Interviewer: Which surface of the target, mannose-6-phosphate isomerase from the Terrabacteria group, does this 63-residue minibinder cover?

The target sequence is MAYYFSHHPYYGVQWPHAWPYSGFYPAYPAYERPCLCGGSGSSGGGRQEDRQRPDLRDYGGTPHVINIEKAAEWNTDFRRAIWTGRHLQVVLMSIEPGSDIGLEVHPNVDQFIRIEEGFALVQMGPRRDNLNFTRRVSEDDAIMIPAGTWHNVTNIGPRPLKLYTIYAPPEHRFGTVHRTKAEAEAAHEPSV

The starting binder is DEELRRRFMALLDELVAAKGFEESKAVIRRIIKLNAEAVGQKKEALVLEIIWESQAEHVKRVQ

Predicted structure:
């Protein structure tokens, strides 16, 4: 397959020429402890909250700015591509407790993962039966996976694991959404 | 709960020591079960604290 998509006219798209960025450092958080307002009682129906989610569609290779921590935390899909460019792809993942991304290898793709929420076990190695690099990771840890490295990431915590990943070059089709791990496995995407 | 802490710490150590994917999955199943038990006892916050503390100690040892 050619490594670029068709030439589309970009009608109505405006590109930012510059963004005012003179250096940013996180300010100390000046906030009070959150008030825990106890709401008891469950009566089903959280449909209004589903309607209030950010639009996490694939914005392609257009200029885009997102709070990626919030996006990853809001995402409930196992895999959701949110930006697919020529040279890299940004994908959100949400992994159920005790589940994993899936043991795999990408022969020609480097992969970056940033954990935004939760705890995971990272396993990497030269062969599927030799995962000789093992690390436990948590919020704010990054995982760098070189092309040709067998790897898996397993959620070892009691809550959904929230992360984003960057594939360089893109690994999944533009706009890929797999709501569950089972859906991802059924899609049977080429790994080679 | 010191017993819950002891059980989680032991499993997390077993997980890092496991050789290969299949052995890891067996340990992971036990972790999943313990997570579910703790959540059922409304001890999710304690589990998160235990895992966080274990993670900090593990990183020090590997360094």
């Amino acid at each position: 397959m050619a490594y670029y998509f068709s030439h589309h006219p970009y009608y109505g798209v405006q590109w930012p020429h510059a963004w005012p960025y003179s250096g940013f450092y996180p300010a100390y958080p000046a906030y009070e402890r959150p008030c825990l307002c106890g709401g008891s009682g469950s009566s089903g129906g959280g449909r209004q909250e589903d309607r209030q989610r950010p639009d996490l569609r694939d914005y392609g290779g257009t200029p885009h700015v997102i709070n990626i921590e919030k996006a990853a935390e809001w995402n409930t899909d196992f895999r959701r591509a949110i930006w697919t460019g020529r040279h890299l792809q940004v994908v959100l993942m949400s992994i159920e407790p005790g589940s994993d991304i899936g043991l795999e290898v990408h022969p020609n793709v480097d992969q970056f993962i940033r954990i935004e929420e939760g705890f995971a076990l990272v396993q990497m190695g030269p062969r599927r039966d030799n995962l000789n690099f093992t690390r436990r990771v948590s919020e704010d840890d990054a995982i760098m996976i070189p092309a040709g490295t067998w790897h898996n990431v397993t959620n070892i915590g009691p809550r959904p694991l929230k992360l984003y990943t960057i594939y360089a070059p893109p690994e999944h089709r533009f706009g890929t959404v797999h709501r569950t791990k089972a859906e991802a496995e059924a899609a049977h995407e080429p790994s080679v | 709960d010191e017993e819950l802490r002891r059980r989680f710490m032991a499993l997390l150590d077993e997980l890092v020591a496991a050789k290969g994917f299949e052995e890891s999955k067996a340990v992971i199943r036990r972790i999943i079960k313990l997570n579910a038990e703790a959540v059922g006892q409304k001890k999710e916050a304690l589990v998160l604290e235990i895992i966080w503390e274990s993670q900090a100690e593990h990183v020090k040892r590997v360094q």

Designer: Its three helices cover a patch of strands and loops. The target's strands present Phe119, Leu121, Gln123 and Arg136, and an adjoining loop carries Ile156, Gly157, Pro158 and Arg159. All structures and outcomes here are computed predictions, not laboratory measurements. Each mutant is compared with the template, the best design so far.

Interviewer: What does p.Leu12Val + p.Glu44Lys do, in binder helices 1 and 3?

Designer: It ranks lower. Binder Leu12 only grazes the target, while Glu44 forms a salt bridge with target Arg159. Lysine would put like charges together, a plausible cost, but the mutant has no reliable pose to check.

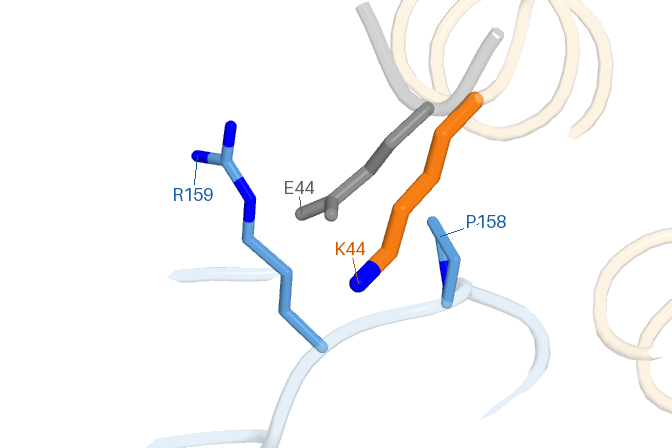
p.Glu44Lys laid onto the template's pose near target Pro158 and Arg159, with the old side chain gray, the new orange and target residues blue. Each close-up shows one of several predicted models, with close polar atoms joined by dashes; the text goes by what most predictions agree on, which may be fewer bonds.

Interviewer: And p.Leu12Tyr + p.Ile31Tyr, in helices 1 and 2?

Designer: The predicted effect is negative. Both original side chains lightly brush target Ile156. Two aromatic rings may be too bulky there, though the mutant cannot be placed with confidence.

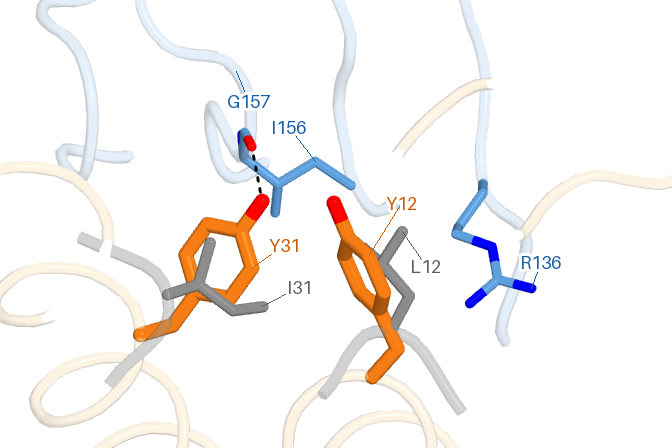
p.Leu12Tyr + p.Ile31Tyr beside target Arg136, Ile156 and Gly157.

Interviewer: What about p.Ile51Met, in helix 3?

Designer: It is predicted to bind far better and becomes the template. Isoleucine rests against target Phe119; methionine keeps that contact and also reaches target Ile156 and Gly157. Binder Leu15, Ile28 and Ile32 now meet Ile156 too. The longer, unbranched side chain probably lets the helices settle around this hydrophobic spot.

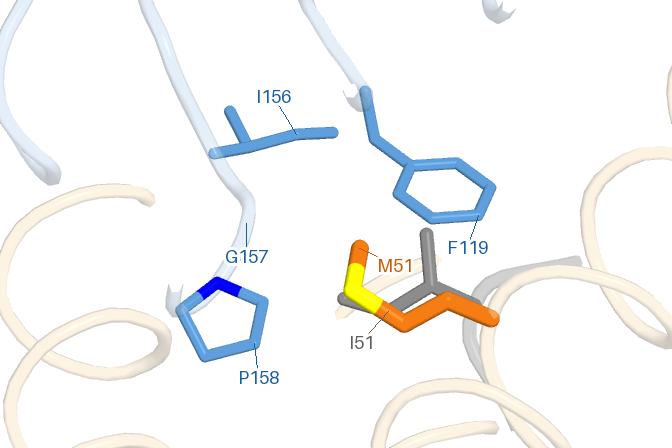
p.Ile51Met with target Phe119, Ile156, Gly157 and Pro158.

Interviewer: How does p.Asn35Gln + p.His58Tyr fare, in helices 2 and 3?

Designer: It ranks higher, and both substitutions are carried forward. Glutamine preserves the hydrogen bond to target Ile156's backbone and adds packing against Gly157. Tyrosine preserves the bond to target Arg136's backbone and adds Arg135. Binder Gln55 gains target Phe119, while binder Glu44 leaves target Pro158. Either larger side chain could be responsible.

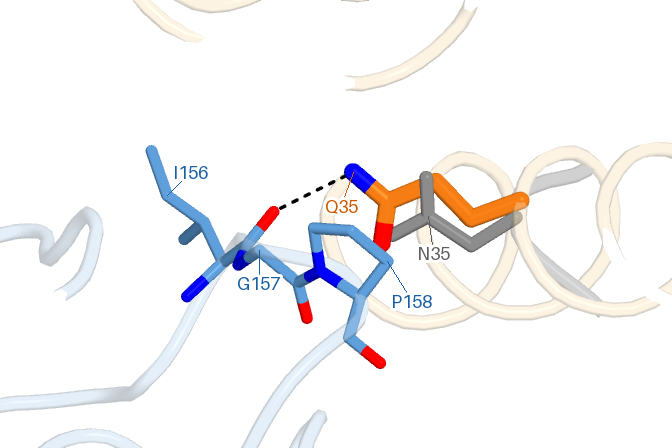
p.Asn35Gln near target Ile156, Gly157 and Pro158, with the old binder laid onto the new pose.

Interviewer: What happens with p.Leu15Pro + p.Ile28His, in helices 1 and 2?

Designer: This is a far poorer predicted binder. Position 15 loses target Leu121 and Ile156, and binder Ile32 loses target Pro97 and Ile156. Histidine keeps isoleucine's contacts and adds a hydrogen bond to target Asn155's backbone. Proline may distort its helix, or polar histidine may suit the hydrophobic patch badly.

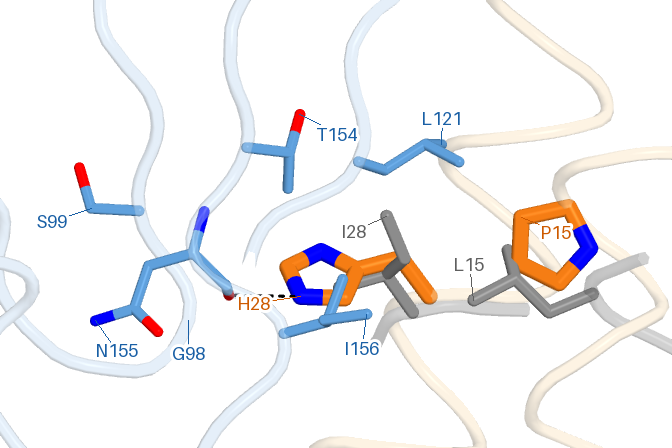
p.Leu15Pro + p.Ile28His among target Gly98, Leu121, Thr154, Asn155 and Ile156.

Interviewer: And p.Gln55Phe + p.Gln63Lys, in helix 3 and the tail?

Designer: It ranks much lower, with no dependable pose. Binder Gln55 lies against target Phe119, Val137 and Ser138 and hydrogen-bonds to Arg136's backbone, which a phenylalanine side chain cannot do. Binder Gln63 has no lasting contact, so position 55 is the likelier cause.

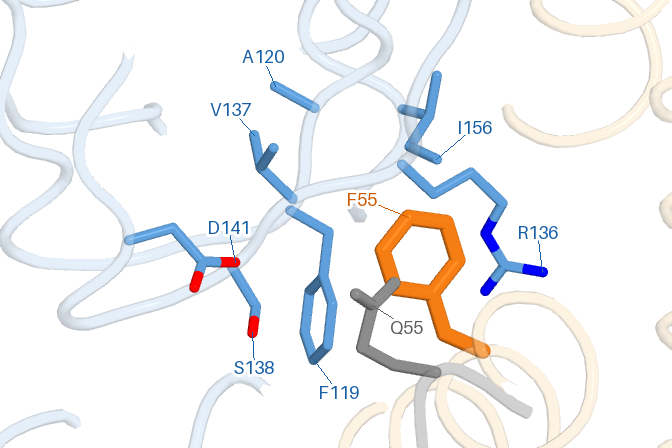
p.Gln55Phe laid onto the template's pose near target Phe119, Arg136, Val137 and Ser138.

Interviewer: What of p.Val39Phe + p.Glu44Asp, in helices 2 and 3?

Designer: The pair is expected to hurt greatly. Valine skims target Pro158 and glutamate pairs with target Arg159, but neither replacement holds a contact. The binder shifts, and its Trp52 loses target Glu139. Aspartate may be too short despite its matching charge, or phenylalanine too large.

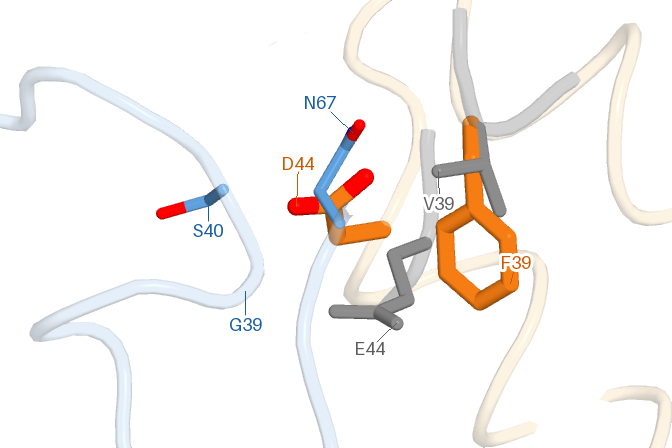
p.Val39Phe + p.Glu44Asp with target Gly39, Ser40 and Asn67, the old binder laid onto the new pose.

Interviewer: How about p.Ser24Ala + p.Tyr58Phe, in those same helices?

Designer: It is predicted to bind worse. Each substitution removes a hydroxyl and a hydrogen bond: serine's to target Gln123, tyrosine's to target Arg136's backbone. Phenylalanine retains the ring's packing, which suggests that at least one of those bonds matters.

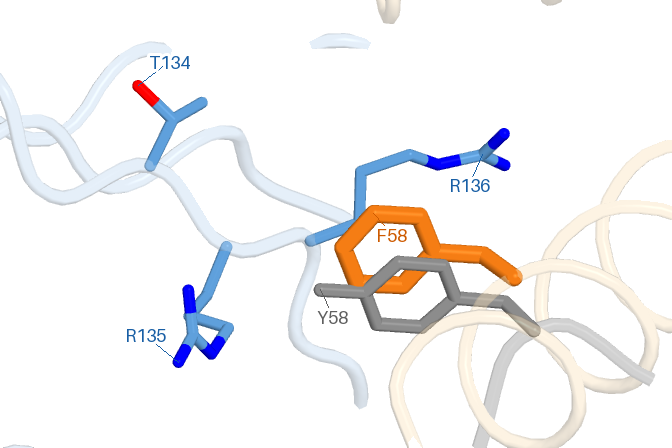
p.Tyr58Phe beside target Thr134, Arg135 and Arg136.

Interviewer: What does p.Leu48Ala do, in helix 3?

Designer: It ranks far lower. Leucine sits against target Pro158, which alanine hardly reaches. The pose moves, and binder Trp52 parts from target Glu139. Leucine's nonpolar bulk seems to brace the helix against the target loop.

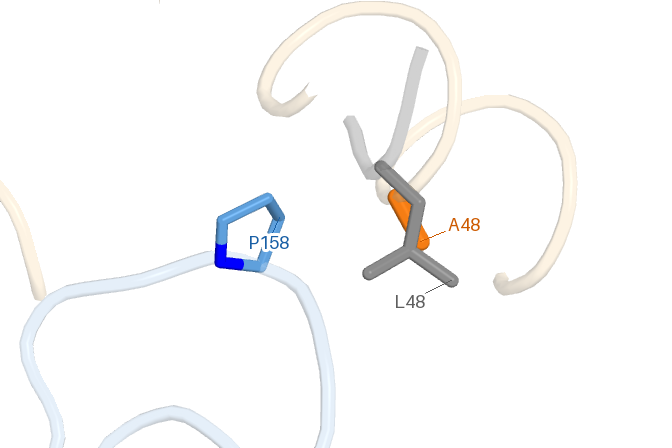
p.Leu48Ala near target Pro158, with the old binder laid onto the new pose.

Interviewer: And p.Gln35Asn + p.Tyr58Trp?

Designer: That makes a poorer predicted binder. Asparagine hydrogen-bonds to the backbone of target Ile156 and Gly157, but gives up glutamine's packing against Gly157. Tryptophan still covers target Arg135 and Arg136, without tyrosine's backbone bond. Phenylalanine also lacks that bond, hinting at its value, although neither mutant isolates it.

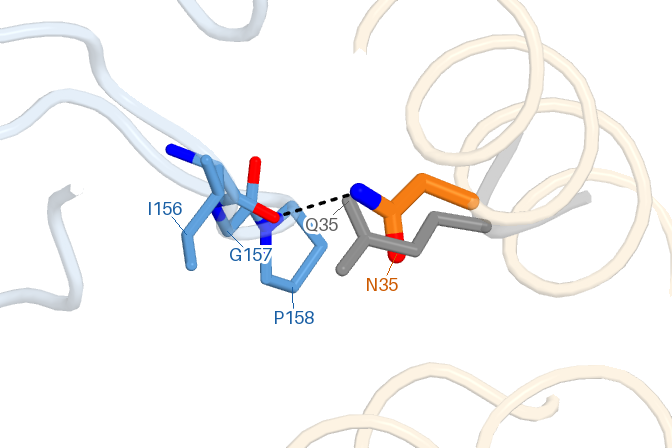
p.Gln35Asn beside target Ile156, Gly157 and Pro158.

Interviewer: Where does p.Glu44Leu + p.Met51Glu land?

Designer: The predicted effect is strongly negative, and no trustworthy pose emerges. Leucine cannot form the salt bridge to target Arg159, while glutamate would bring a charge to where methionine meets target Phe119 and Ile156. Either mismatch could explain it.

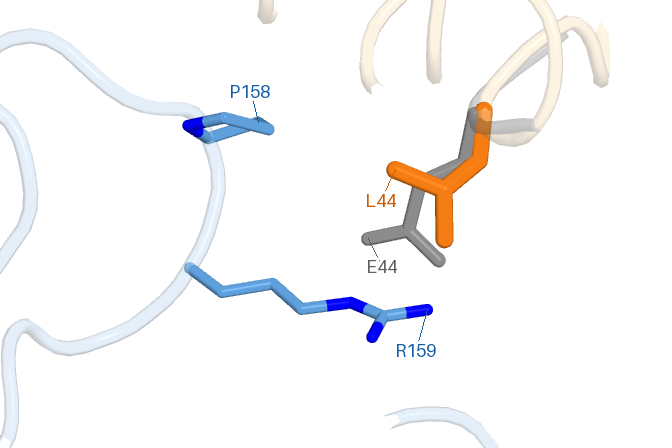
p.Glu44Leu laid onto the template's pose near target Pro158 and Arg159.

Interviewer: What about p.Val16Asp + p.Phe21Leu, in helices 1 and 2?

Designer: It is expected to help, and this mutant becomes the template. Valine scarcely reaches target Arg136, whereas aspartate forms a salt bridge with it. Leucine keeps target Leu131 but drops phenylalanine's contacts with Leu103 and Asn152. The new charge pair is the more obvious explanation, but the substitutions are not tested separately.

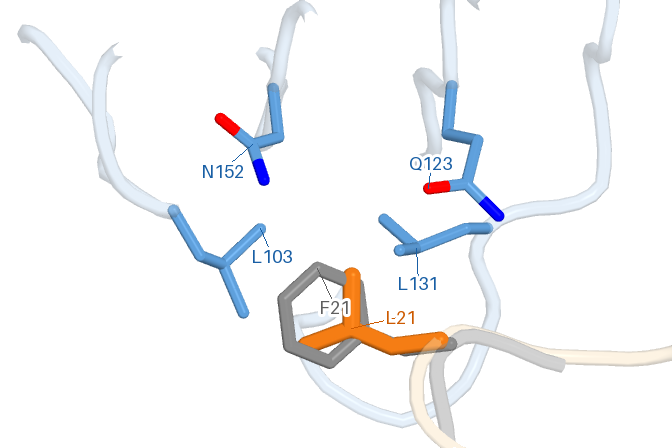
p.Phe21Leu near target Leu103, Gln123, Leu131 and Asn152, with the old binder laid onto the new pose.

Interviewer: And p.Leu15Arg + p.Ile32Val, also in helices 1 and 2?

Designer: It ranks lower. Both positions lose target Ile156: arginine lies against target Leu121 instead, and valine keeps only target Pro97. Binder Leu21 and Ser24 also lose their partners. Added charge, reduced bulk or both may loosen the hydrophobic cluster.

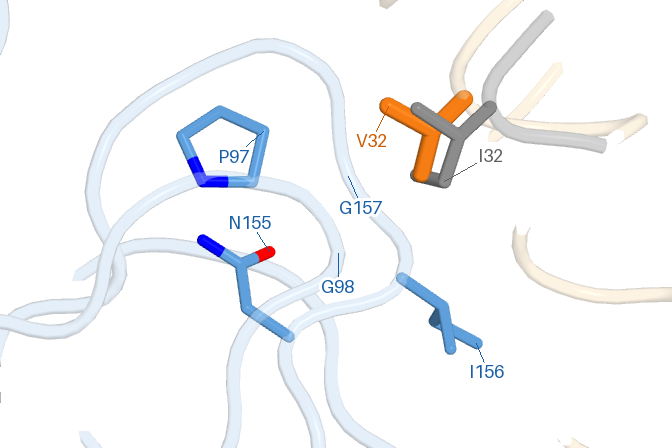
p.Ile32Val among target Pro97, Gly98 and Ile156.

Interviewer: How does p.Ser54Asp do, in helix 3?

Designer: It ranks about the same, so the template stays. A hydrogen bond to target Arg136 becomes a salt bridge. Binder Asp16 already pairs with that arginine, so another acid may add little.

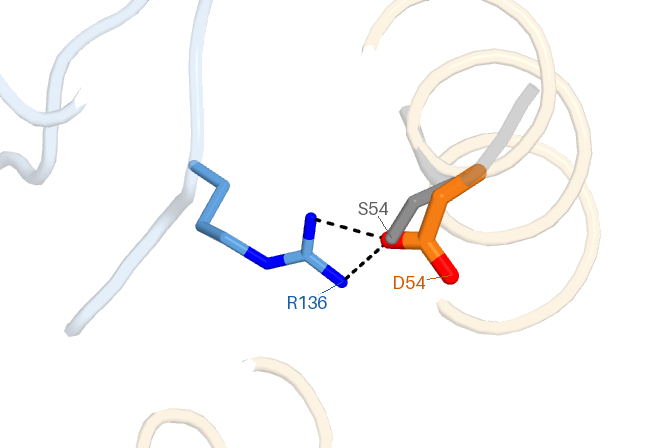
p.Ser54Asp near target Arg136, with the old binder laid onto the new pose.

Interviewer: What comes of p.Leu12Asp + p.Trp52Lys, in helices 1 and 3?

Designer: The predicted effect is neutral, and neither is kept. Aspartate retains leucine's contact with target Arg136 and adds a salt bridge. Lysine holds target Phe119 but loses tryptophan's reach to Ser138 and Glu139, while binder Met51 gains target Gly157. Gains and losses may cancel, or all may be minor.

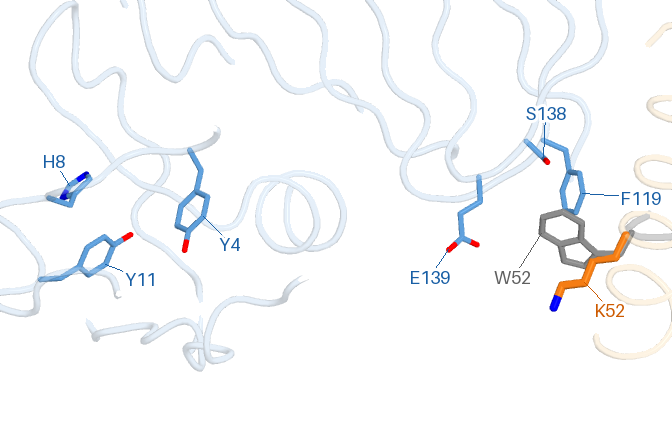
p.Trp52Lys with target Phe119, Ser138 and Glu139.

Interviewer: And p.Leu15Met + p.Lys25His, in helices 1 and 2?

Designer: Predicted binding is essentially unchanged, so the template stands. Methionine keeps target Ile156 and adds Leu121 and Arg136. Histidine leans on target Asp100, which lysine only brushes, and hydrogen-bonds to Thr154. Binder Leu12 loses target Arg136. The contacts do not explain why the additions bring no benefit.

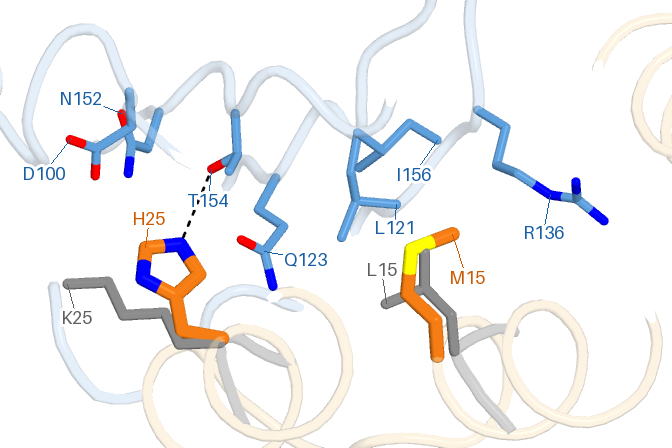
p.Leu15Met + p.Lys25His among target Asp100, Leu121, Arg136, Thr154 and Ile156.

Interviewer: Which design ranks highest overall?

Designer: The one carrying p.Val16Asp + p.Phe21Leu + p.Asn35Gln + p.Ile51Met + p.His58Tyr. It has a confidently modelled interface and is predicted to bind far better than the start.

Its sequence is DEELRRRFMALLDELDAAKGLEESKAVIRRIIKLQAEAVGQKKEALVLEIMWESQAEYVKRVQ

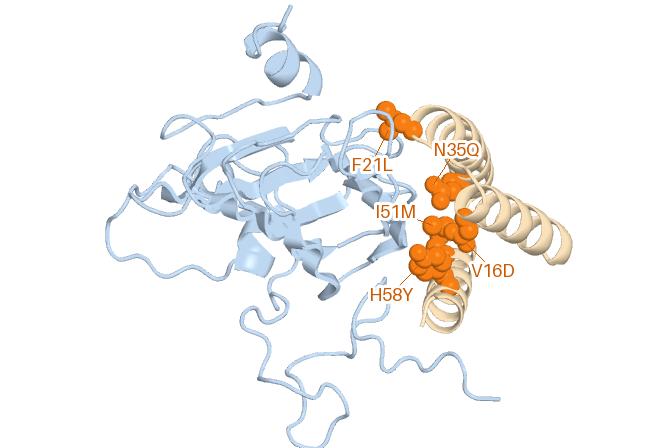
The final complex, with the target pale blue, the binder pale orange and side chains that differ from the start as orange spheres.

Interviewer: What does this target want from a binder?

Designer: The predictions favor hydrophobic cover over target Phe119, Ile156 and Pro158. Single substitutions give the clearest evidence, supporting flexible methionine at binder position 51 and leucine's bulk at 48. Binder Leu15, Ile28 and Ile32 complete the cluster, and methionine appears tolerated at 15.

Around it, they favor acids at binder positions 16 and 44, facing target Arg136 and Arg159, with glutamate's length at 44. They also favor hydrogen bonds from binder Gln35, Gln55 and Tyr58 to the target backbone, and from binder Ser24 to target Gln123. These preferences come from paired substitutions and are less certain.

The predictions argue against charging or shrinking the hydrophobic cluster, putting proline in helix 1, and trading hydrogen bonds for aromatic bulk. Once target Arg136 has an acidic partner, further acids show no predicted gain.